# A nanobody at the surface of Mycoplasma YbeY

A tyrosine on a β-strand, with a glutamate on one side and a cluster of leucine and aromatic side chains on the other, marks the site studied here on the Mycoplasma endoribonuclease YbeY. All structures and outcomes described here were computational predictions, not measurements. A nanobody directed at this site was mutated one position at a time, and each mutant was compared with the best design so far.

Target sequence: MHLSILNPLSYPLPPTLYDRLEVIYAHLKERFLIPDCEVELAIVHEEEIRRLNATYRNQDKVTDVLSFPVKTESHESFLGAIYFCYSEVINRNEDFLSGFCYLFIHSFLHLLGYEHSEEMFSLQDEIFSKFF

Starting nanobody: QVQLQESGGGLVQAGGSLRLSCAASRSSLLIVVMNWYRQPPGMQRELVATIQSILLITYADSVKGRFTISRDRARNTVYLQMNSLKPEDTGVYYCNAIAQKRGTDENFNYWGQGTQVTVSS

Predicted complex (target, then binder):
């Protein structure tokens, strides 16, 4: 399964983003023994992520990323969706490429059911350090 | 190359329901958007519903609350559940896919052959 980023508003992305994400994604699939998993990634405007945050998290505000895990006992290949706010990734990170990849790892762990904890953050940082 | 095949159209009485299916062929291209369009008799084709992601779904105002778009990833198939059908829903329904070549922003459009929906009073 290859990674795809939905970019309906054609935001400019670093030329190497796809390659970096694919290497990280391959590592995650191997590490967690989920070779056939799928995830949906989308880059959205501030208005869209604010709407998602308000609708599903009861927080009427813009954020940088939202993760929505999906559980299906019959077909566990689809883990869920991750929505990135382009402007917030730029605003909250000195480097878009590393910031986006960091948030991708973070969000992927949420799709696997990790909650914020020392274990999750240590795992996130360990994985990130392999590529940056 | 993506090939799309619609099914599920037919004749139904007003107030009834139909479920349309759009099966997409497997491809090296990634399907990033699936749309349903319809063309009423003698009119231009109009957008009915869009699915980009599980939470990125939009509907035309005329069908909100009556139609539901969904995706079965295992079958590579998109559905349009049409409830509370009205005569004005009559038309040819087309599946449309926007696909991307991996690692690019370049979009490719693909269309199905269409399936007729006729809603009688």
């Amino acid at each position: 399964m290859h990674l795809s980023i939905l970019n309906p508003l054609s935001y400019p992305l670093p030329p190497t983003l796809y390659d970096r994400l694919e290497v990280i994604y391959a590592h995650l699939k191997e590490r967690f023994l989920i070779p056939d998993c799928e995830v949906e990634l989308a880059i959205v405007h501030e208005e869209e992520i604010r709407r998602l945050n308000a609708t599903y998290r009861n927080q009427d505000k813009v954020t940088d990323v939202l993760s929505f895990p999906v559980k299906t006992e019959s077909h566990e290949s689809f883990l869920g969706a991750i929505y990135f706010c382009y402007s917030e990734v730029i605003n909250r990170n000195e480097d878009f490429l590393s910031g986006f990849c960091y948030l991708f790892i973070h969000s992927f762990l949420h799709l696997l059911g990790y909650e914020h904890s020392e274990e999750m953050f240590s795992l996130q940082d360990e994985i990130f350090s392999k590529f940056f | 190359q993506v090939q799309l095949q619609e099914s599920g159209g037919g004749l139904v009485q007003a107030g009834g329901s139909l479920r349309l299916s759009c099966a997409a062929s497997r491809s090296s291209l990634l399907i990033v958007v699936m749309n349903w369009y319809r063309q009423p008799p003698g009119m231009q084709r109009e957008l009915v519903a869009t699915i980009q992601s599980i939470l990125l779904i939009t509907y035309a105002d005329s069908v909100k609350g009556r139609f539901t778009i969904s995706r079965d990833r295992a079958r590579n198939t998109v559905y349009l559940q049409m409830n509370s059908l009205k005569p004005e829903d009559t038309g040819v329904y087309y599946c449309n896919a926007i696909a991307q070549k991996r690692g690019t922003d370049e979009n490719f459009n693909y269309w199905g052959q269409g399936t007729q929906v006729t809603v009688s009073s």

Residues were numbered sequentially along each chain, without an antibody numbering scheme. In the starting model, the nanobody's CDR2 loop lay against the target's strand tyrosine, Y83, and the nearby glutamate, E40. CDR1 and CDR3 met the target's N-terminal segment, with CDR3 also reaching a helix at E22.

## CDR2 beside the target's F78 and A81

The first mutation was I to N at position 54 of CDR2, where the isoleucine rested against the target's F78 and A81 and its backbone hydrogen-bonded to E40. The calculation strongly disfavored this mutant. It yielded no reliable placement of the nanobody, so new contacts could not be read, although a polar amide would plausibly suit this nonpolar patch poorly.

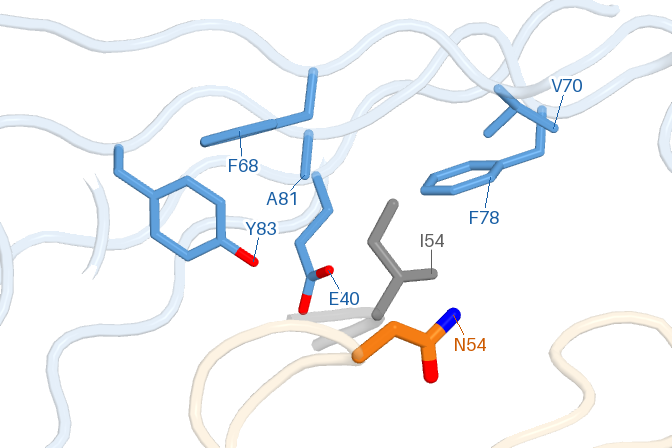
I to N at position 54 near the target's E40, F78 and A81, with the old side chain in gray, the new one in orange and target residues in blue. These views use one predicted model apiece and draw its polar contacts as dashes; some don't hold up in repeat predictions, and the text doesn't count them.

I to A at position 54 shortened the same side chain to a methyl group, and was predicted to weaken binding. The backbone bond to E40 survived, but the contacts with F78 and A81 disappeared, as did the bond from the binder's S53 to E40. The patch appeared to need nonpolar bulk, and I54 stayed.

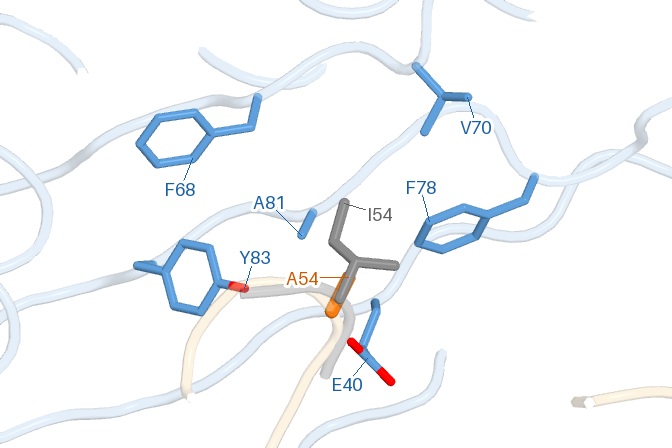
I to A at position 54, with the target's E40, F78 and A81.

## CDR1, CDR3 and the target's N-terminal region

In CDR1, V to F at position 32 replaced a valine that leaned on the target's L6. The mutant came out behind in the prediction. Despite its size, the ring only grazed L6, and the binder's D72 ended up near the like-charged E76 of the target. The compact valine probably fitted the space better, and it was kept.

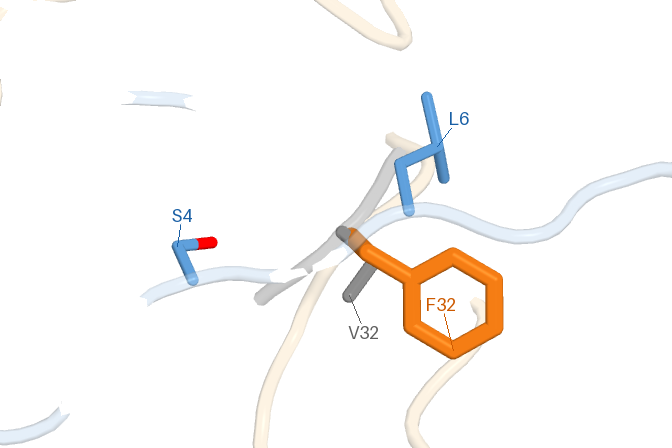
V to F at position 32, with the target's S4 and L6.

R to Y at position 102 altered a CDR3 arginine that touched the target's H2, hydrogen-bonded to the backbone of L3 and formed a salt bridge with E22. This mutation was expected to help, and the mutant became the best design so far. The tyrosine lay against I5, Y18 and E22 and hydrogen-bonded to E22, although the binder's S53 lost its bond to E40 in this model. A ring that covered surface while keeping a polar link to the glutamate seemed worth more than the salt bridge.

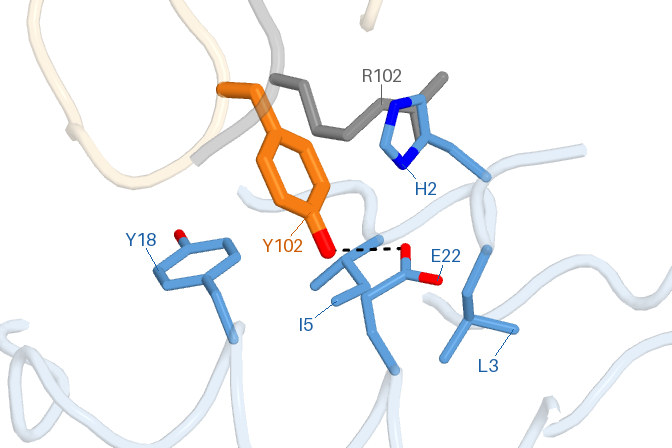
R to Y at position 102, with the target's H2, L3, I5, Y18 and E22.

Further along CDR3, D to L at position 105 exchanged an aspartate that touched the target's S10 and bonded to it through the backbone. The calculation favored the mutant, and L105 was carried forward with Y102. The leucine preserved the S10 contacts and also reached P12. The aspartate had formed no salt bridge, so trading its charge for a nonpolar surface beside a proline probably cost little.

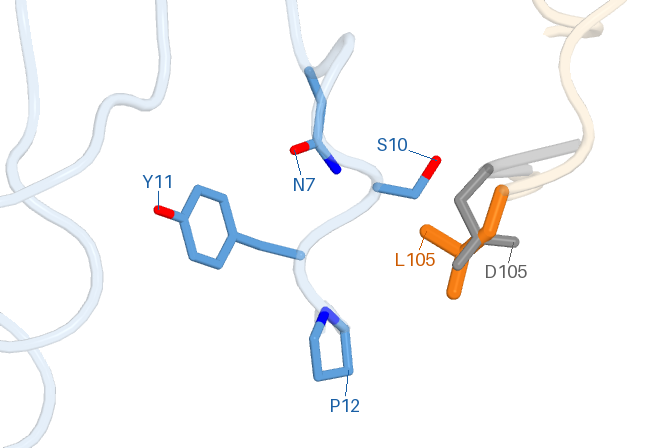
D to L at position 105, with the target's S10 and P12.

L to H at position 30 changed a CDR1 leucine that, in the best design so far, spanned the target's S4, I5 and L6. It was predicted to be very harmful and was dropped. Histidine touched only S4, the binder's V32 and V33 lost contact with the target's P8, and CDR3 rearranged its contacts. A flat, polar ring was probably a poor substitute for leucine along this stretch.

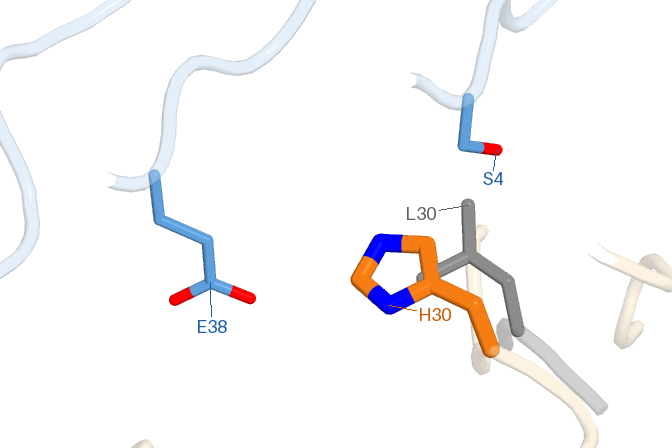
L to H at position 30, with the old binder laid onto the new pose and the target's S4 and E38 drawn.

## The helices and loop around the strands

L to M at position 56 concerned a CDR2 leucine lying against the target's E48, L52 and Y83. The mutation was expected to hurt, so leucine remained. Methionine kept E48 and Y83 and reached V44 instead of L52, while some contacts elsewhere lapsed, including the bond from the binder's Y102 to E22. A branched side chain may have seated the loop better, but the local contacts did not clearly explain the result.

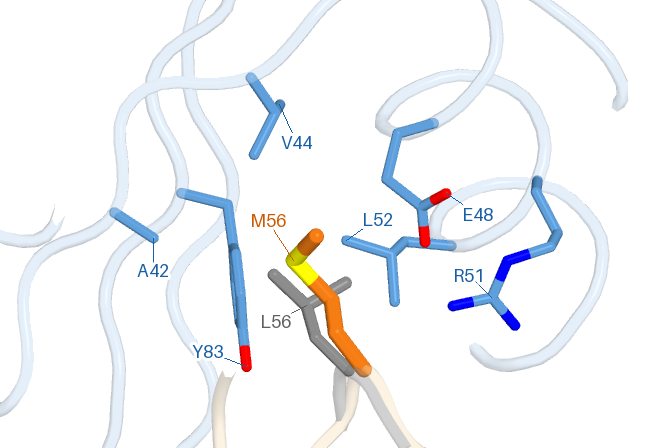
L to M at position 56, with the target's V44, E48, L52 and Y83.

Y to R at position 102 restored the original arginine, now alongside L105, in place of a tyrosine that touched the target's I5 and Y18 and bonded to E22. This mutant fell behind in the prediction. The arginine contacted and hydrogen-bonded to Y18 without recovering its salt bridge, and CDR1 lost contacts with I5 and P8. Tyrosine again appeared the better match and was retained.

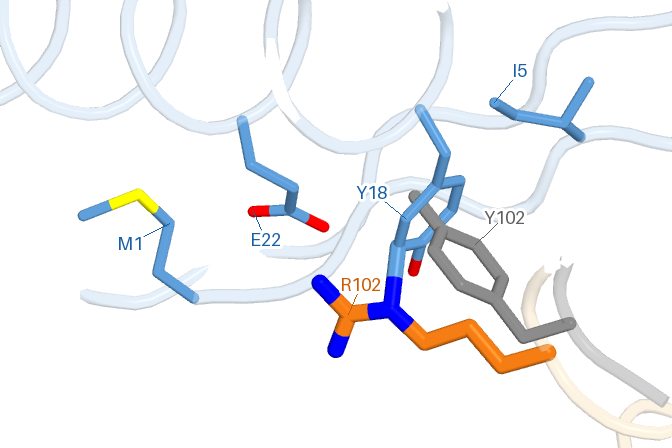
Y to R at position 102, with the target's I5, Y18 and E22.

Q to V at position 52 replaced a CDR2 glutamine that only brushed the target's L6 and P8. It was predicted to strengthen binding, and V52 joined Y102 and L105 in the best design so far. Valine settled against L6 and P8, probably because a short, branched hydrocarbon suited them better than a long amide. The gain came even though the binder's V33 lost P8, and its L105 lost P12 and the backbone bond to S10.

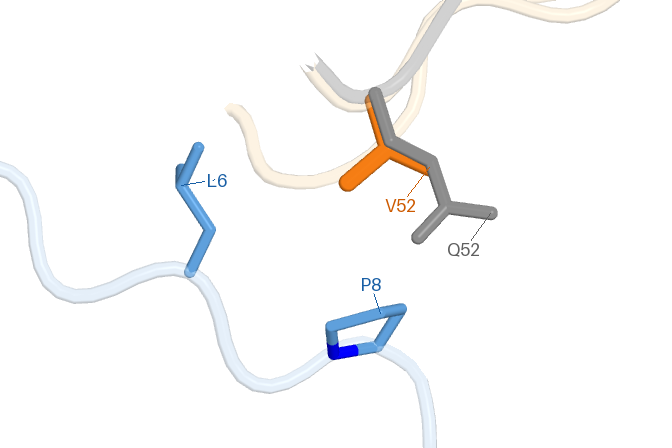
Q to V at position 52, with the target's L6 and P8.

Y to F at position 102 removed the hydroxyl from a tyrosine that now touched the target's H2, Y18 and E22 and bonded to E22. The calculation disfavored the mutant, which was set aside. Phenylalanine kept only Y18, and a new bond from the binder's Q100 to the target's S10 was accompanied by lost contacts in CDR2. The hydroxyl probably mattered both for bonding to E22 and for positioning the ring.

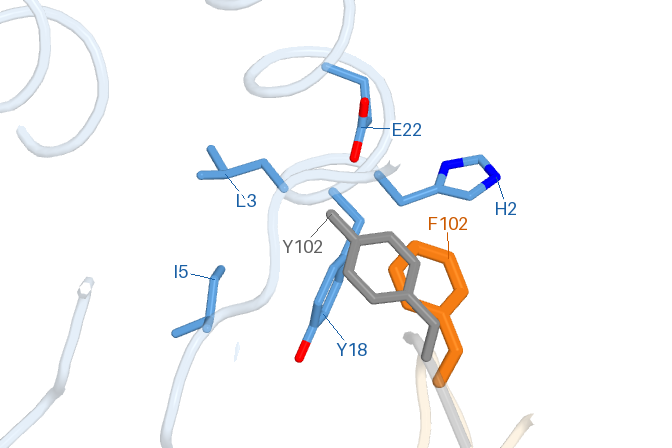
Y to F at position 102, with the target's H2, Y18 and E22.

V to M at position 52 lengthened the side chain that sat against the target's L6 and P8. Binding was predicted to weaken sharply, and valine stayed. Methionine touched P8 but not L6, and the binder's V32 lost P8. Together with the glutamine result, this suggested that compact shape mattered here as well as nonpolar character.

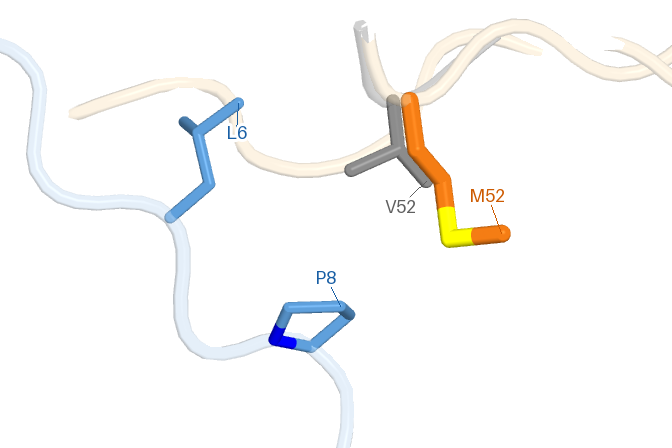
V to M at position 52, with the target's L6 and P8.

## CDR2 around the target's Y83

L to F at position 55 enlarged a leucine nestled among the target's L52, Y56, F68 and Y83, with backbone bonds to R51 and Y83. This was predicted to be harmful, and it was not adopted. The ring reached V70 but gave up L52 and the R51 bond. The binder's I54 lost F78 and A81, and its framework residue R73 lost F78. Despite added CDR3 contacts, the larger ring seemed to have unseated its neighbors.

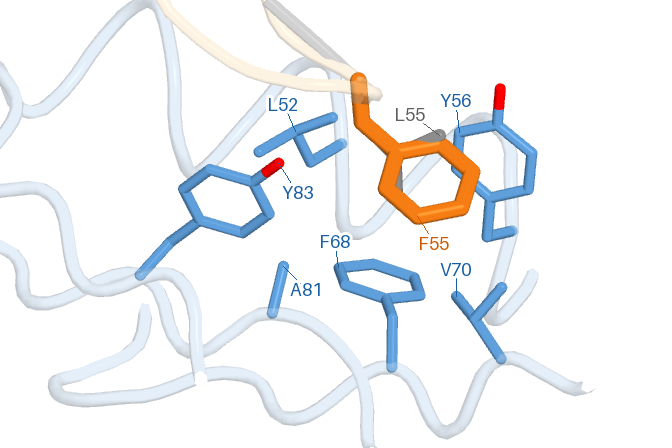
L to F at position 55, with the target's L52, Y56, F68, V70 and Y83.

I to R at position 54 put a long, charged side chain where isoleucine met the target's F78 and A81 and bonded through its backbone to E40. The mutant came out far behind in the prediction and was discarded. As with asparagine, no dependable complex emerged. Nearby acidic residues apparently could not compensate for placing a charge on the nonpolar patch.

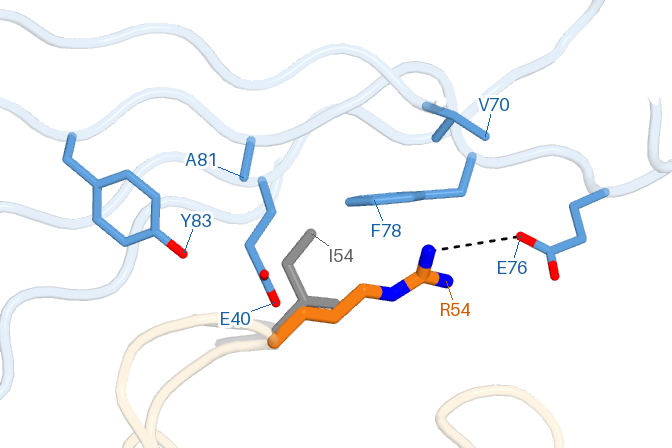
I to R at position 54, with the target's E40, E76, F78 and A81.

L to E at position 55 introduced a carboxylate in place of the leucine enclosed by the target's L52, Y56, F68 and Y83. It was expected to hurt severely, so L55 was kept. Glutamate hydrogen-bonded to Y56 and retained the aromatic contacts, but L52 and the R51 bond were lost, along with the backbone bond from the binder's I54 to E40. The new bond probably did not repay the cost of burying a charge.

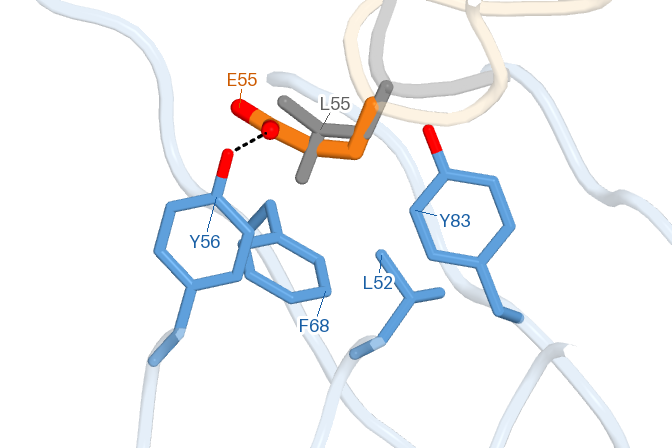
L to E at position 55, with the target's L52, Y56, F68 and Y83.

S to L at position 53 replaced a serine that touched the target's Y83 and hydrogen-bonded to it and to E40. The calculation strongly disfavored this mutant, and it was dropped. Leucine contacted L6, E40, L41, A42 and Y83, and the neighboring binder backbone formed new bonds to Y83. However, the serine's bonds were gone, the binder's V52 left L6 and P8, and its I54 lost the bond to E40. The extra bulk seemed to have shifted the loop while depriving E40 of polar partners.

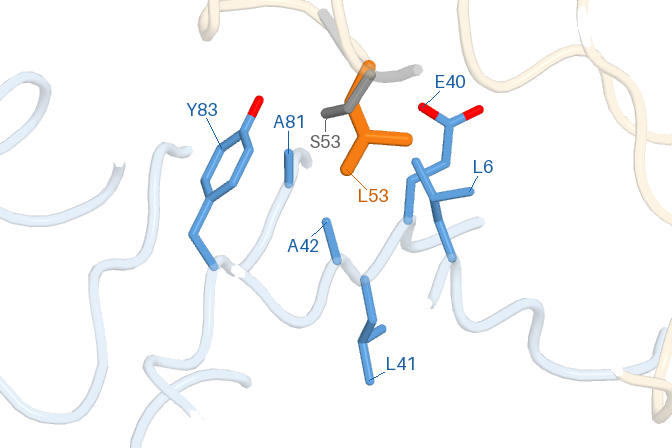
S to L at position 53, with the target's L6, E40, L41, A42 and Y83.

## CDR3 at E22 and CDR2 at E40

Y to I at position 102 substituted an aliphatic side chain for the tyrosine that touched the target's H2 and Y18 and bonded to E22. Weaker binding was predicted, and tyrosine remained. Like phenylalanine, isoleucine kept only Y18, while the binder's Q100 gained a bond to S10. Nonpolar contact alone again seemed insufficient.

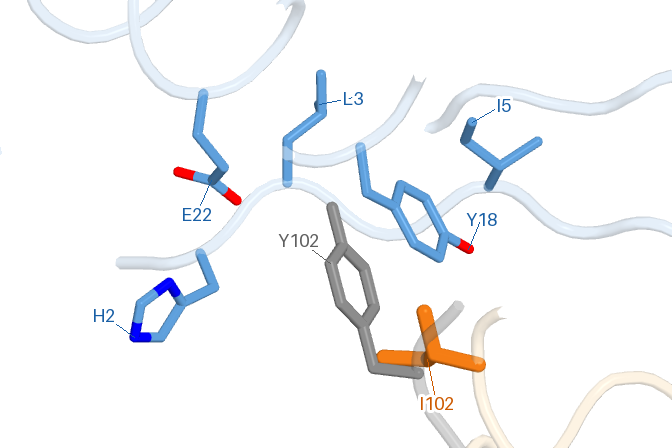
Y to I at position 102, with the target's H2, Y18 and E22.

S to Y at position 53 kept a hydroxyl but mounted it on a large ring, where serine had bonded to the target's E40 and Y83. The mutation was predicted to be very harmful and was not kept. No trustworthy binding arrangement was found. In light of the leucine mutant, the likeliest cause was a lack of room.

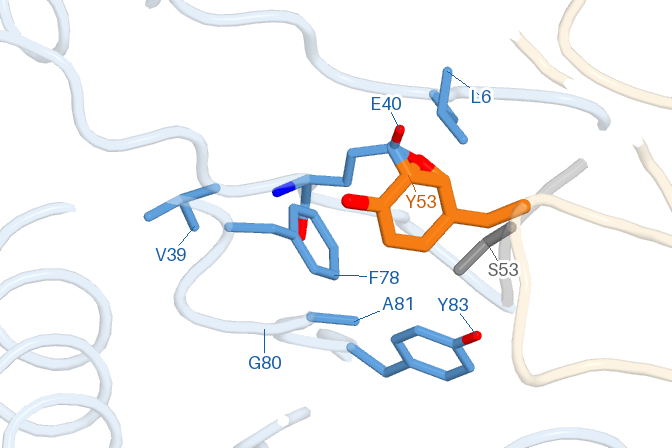
S to Y at position 53, with the target's L6, E40 and Y83.

## What the site asked of a binder

The best design overall carried Q to V at position 52, R to Y at position 102 and D to L at position 105. It came out far ahead of the starting nanobody in the prediction, with a confidently modelled interface.

Final nanobody: QVQLQESGGGLVQAGGSLRLSCAASRSSLLIVVMNWYRQPPGMQRELVATIVSILLITYADSVKGRFTISRDRARNTVYLQMNSLKPEDTGVYYCNAIAQKYGTLENFNYWGQGTQVTVSS

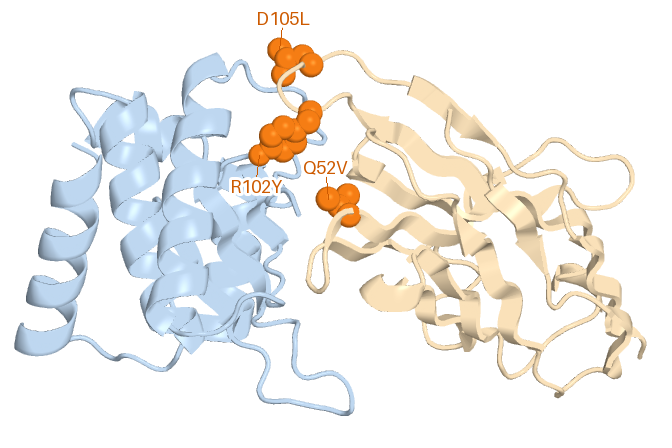
The whole final complex, with the target in pale blue, the binder in pale orange and side chains that differ from the start as orange spheres.

The predictions favored an interface centered on the binder's CDR2. Position 53 called for a small serine bonding to the target's E40 and Y83, and position 54 for isoleucine against F78 and A81. Leucine was preferred at position 55, in the pocket of L52, Y56, F68 and Y83, and at position 56, beside E48. The binder's R73 added a salt bridge to E40, although it was never varied.

Along the target's S4, L6 and P8, the calculations favored leucine at binder position 30 and compact valines at 32 and 52. In CDR3, they favored tyrosine at 102, with its ring against Y18 and its hydroxyl available to E22, and leucine over aspartate at 105, beside S10.

The predictions argued most strongly against polar or charged replacements at positions 30, 54 and 55, and against larger side chains at 52 and 53. They also disfavored phenylalanine at 32 or 55, alanine at 54, methionine at 56 and loss of the tyrosine hydroxyl at 102.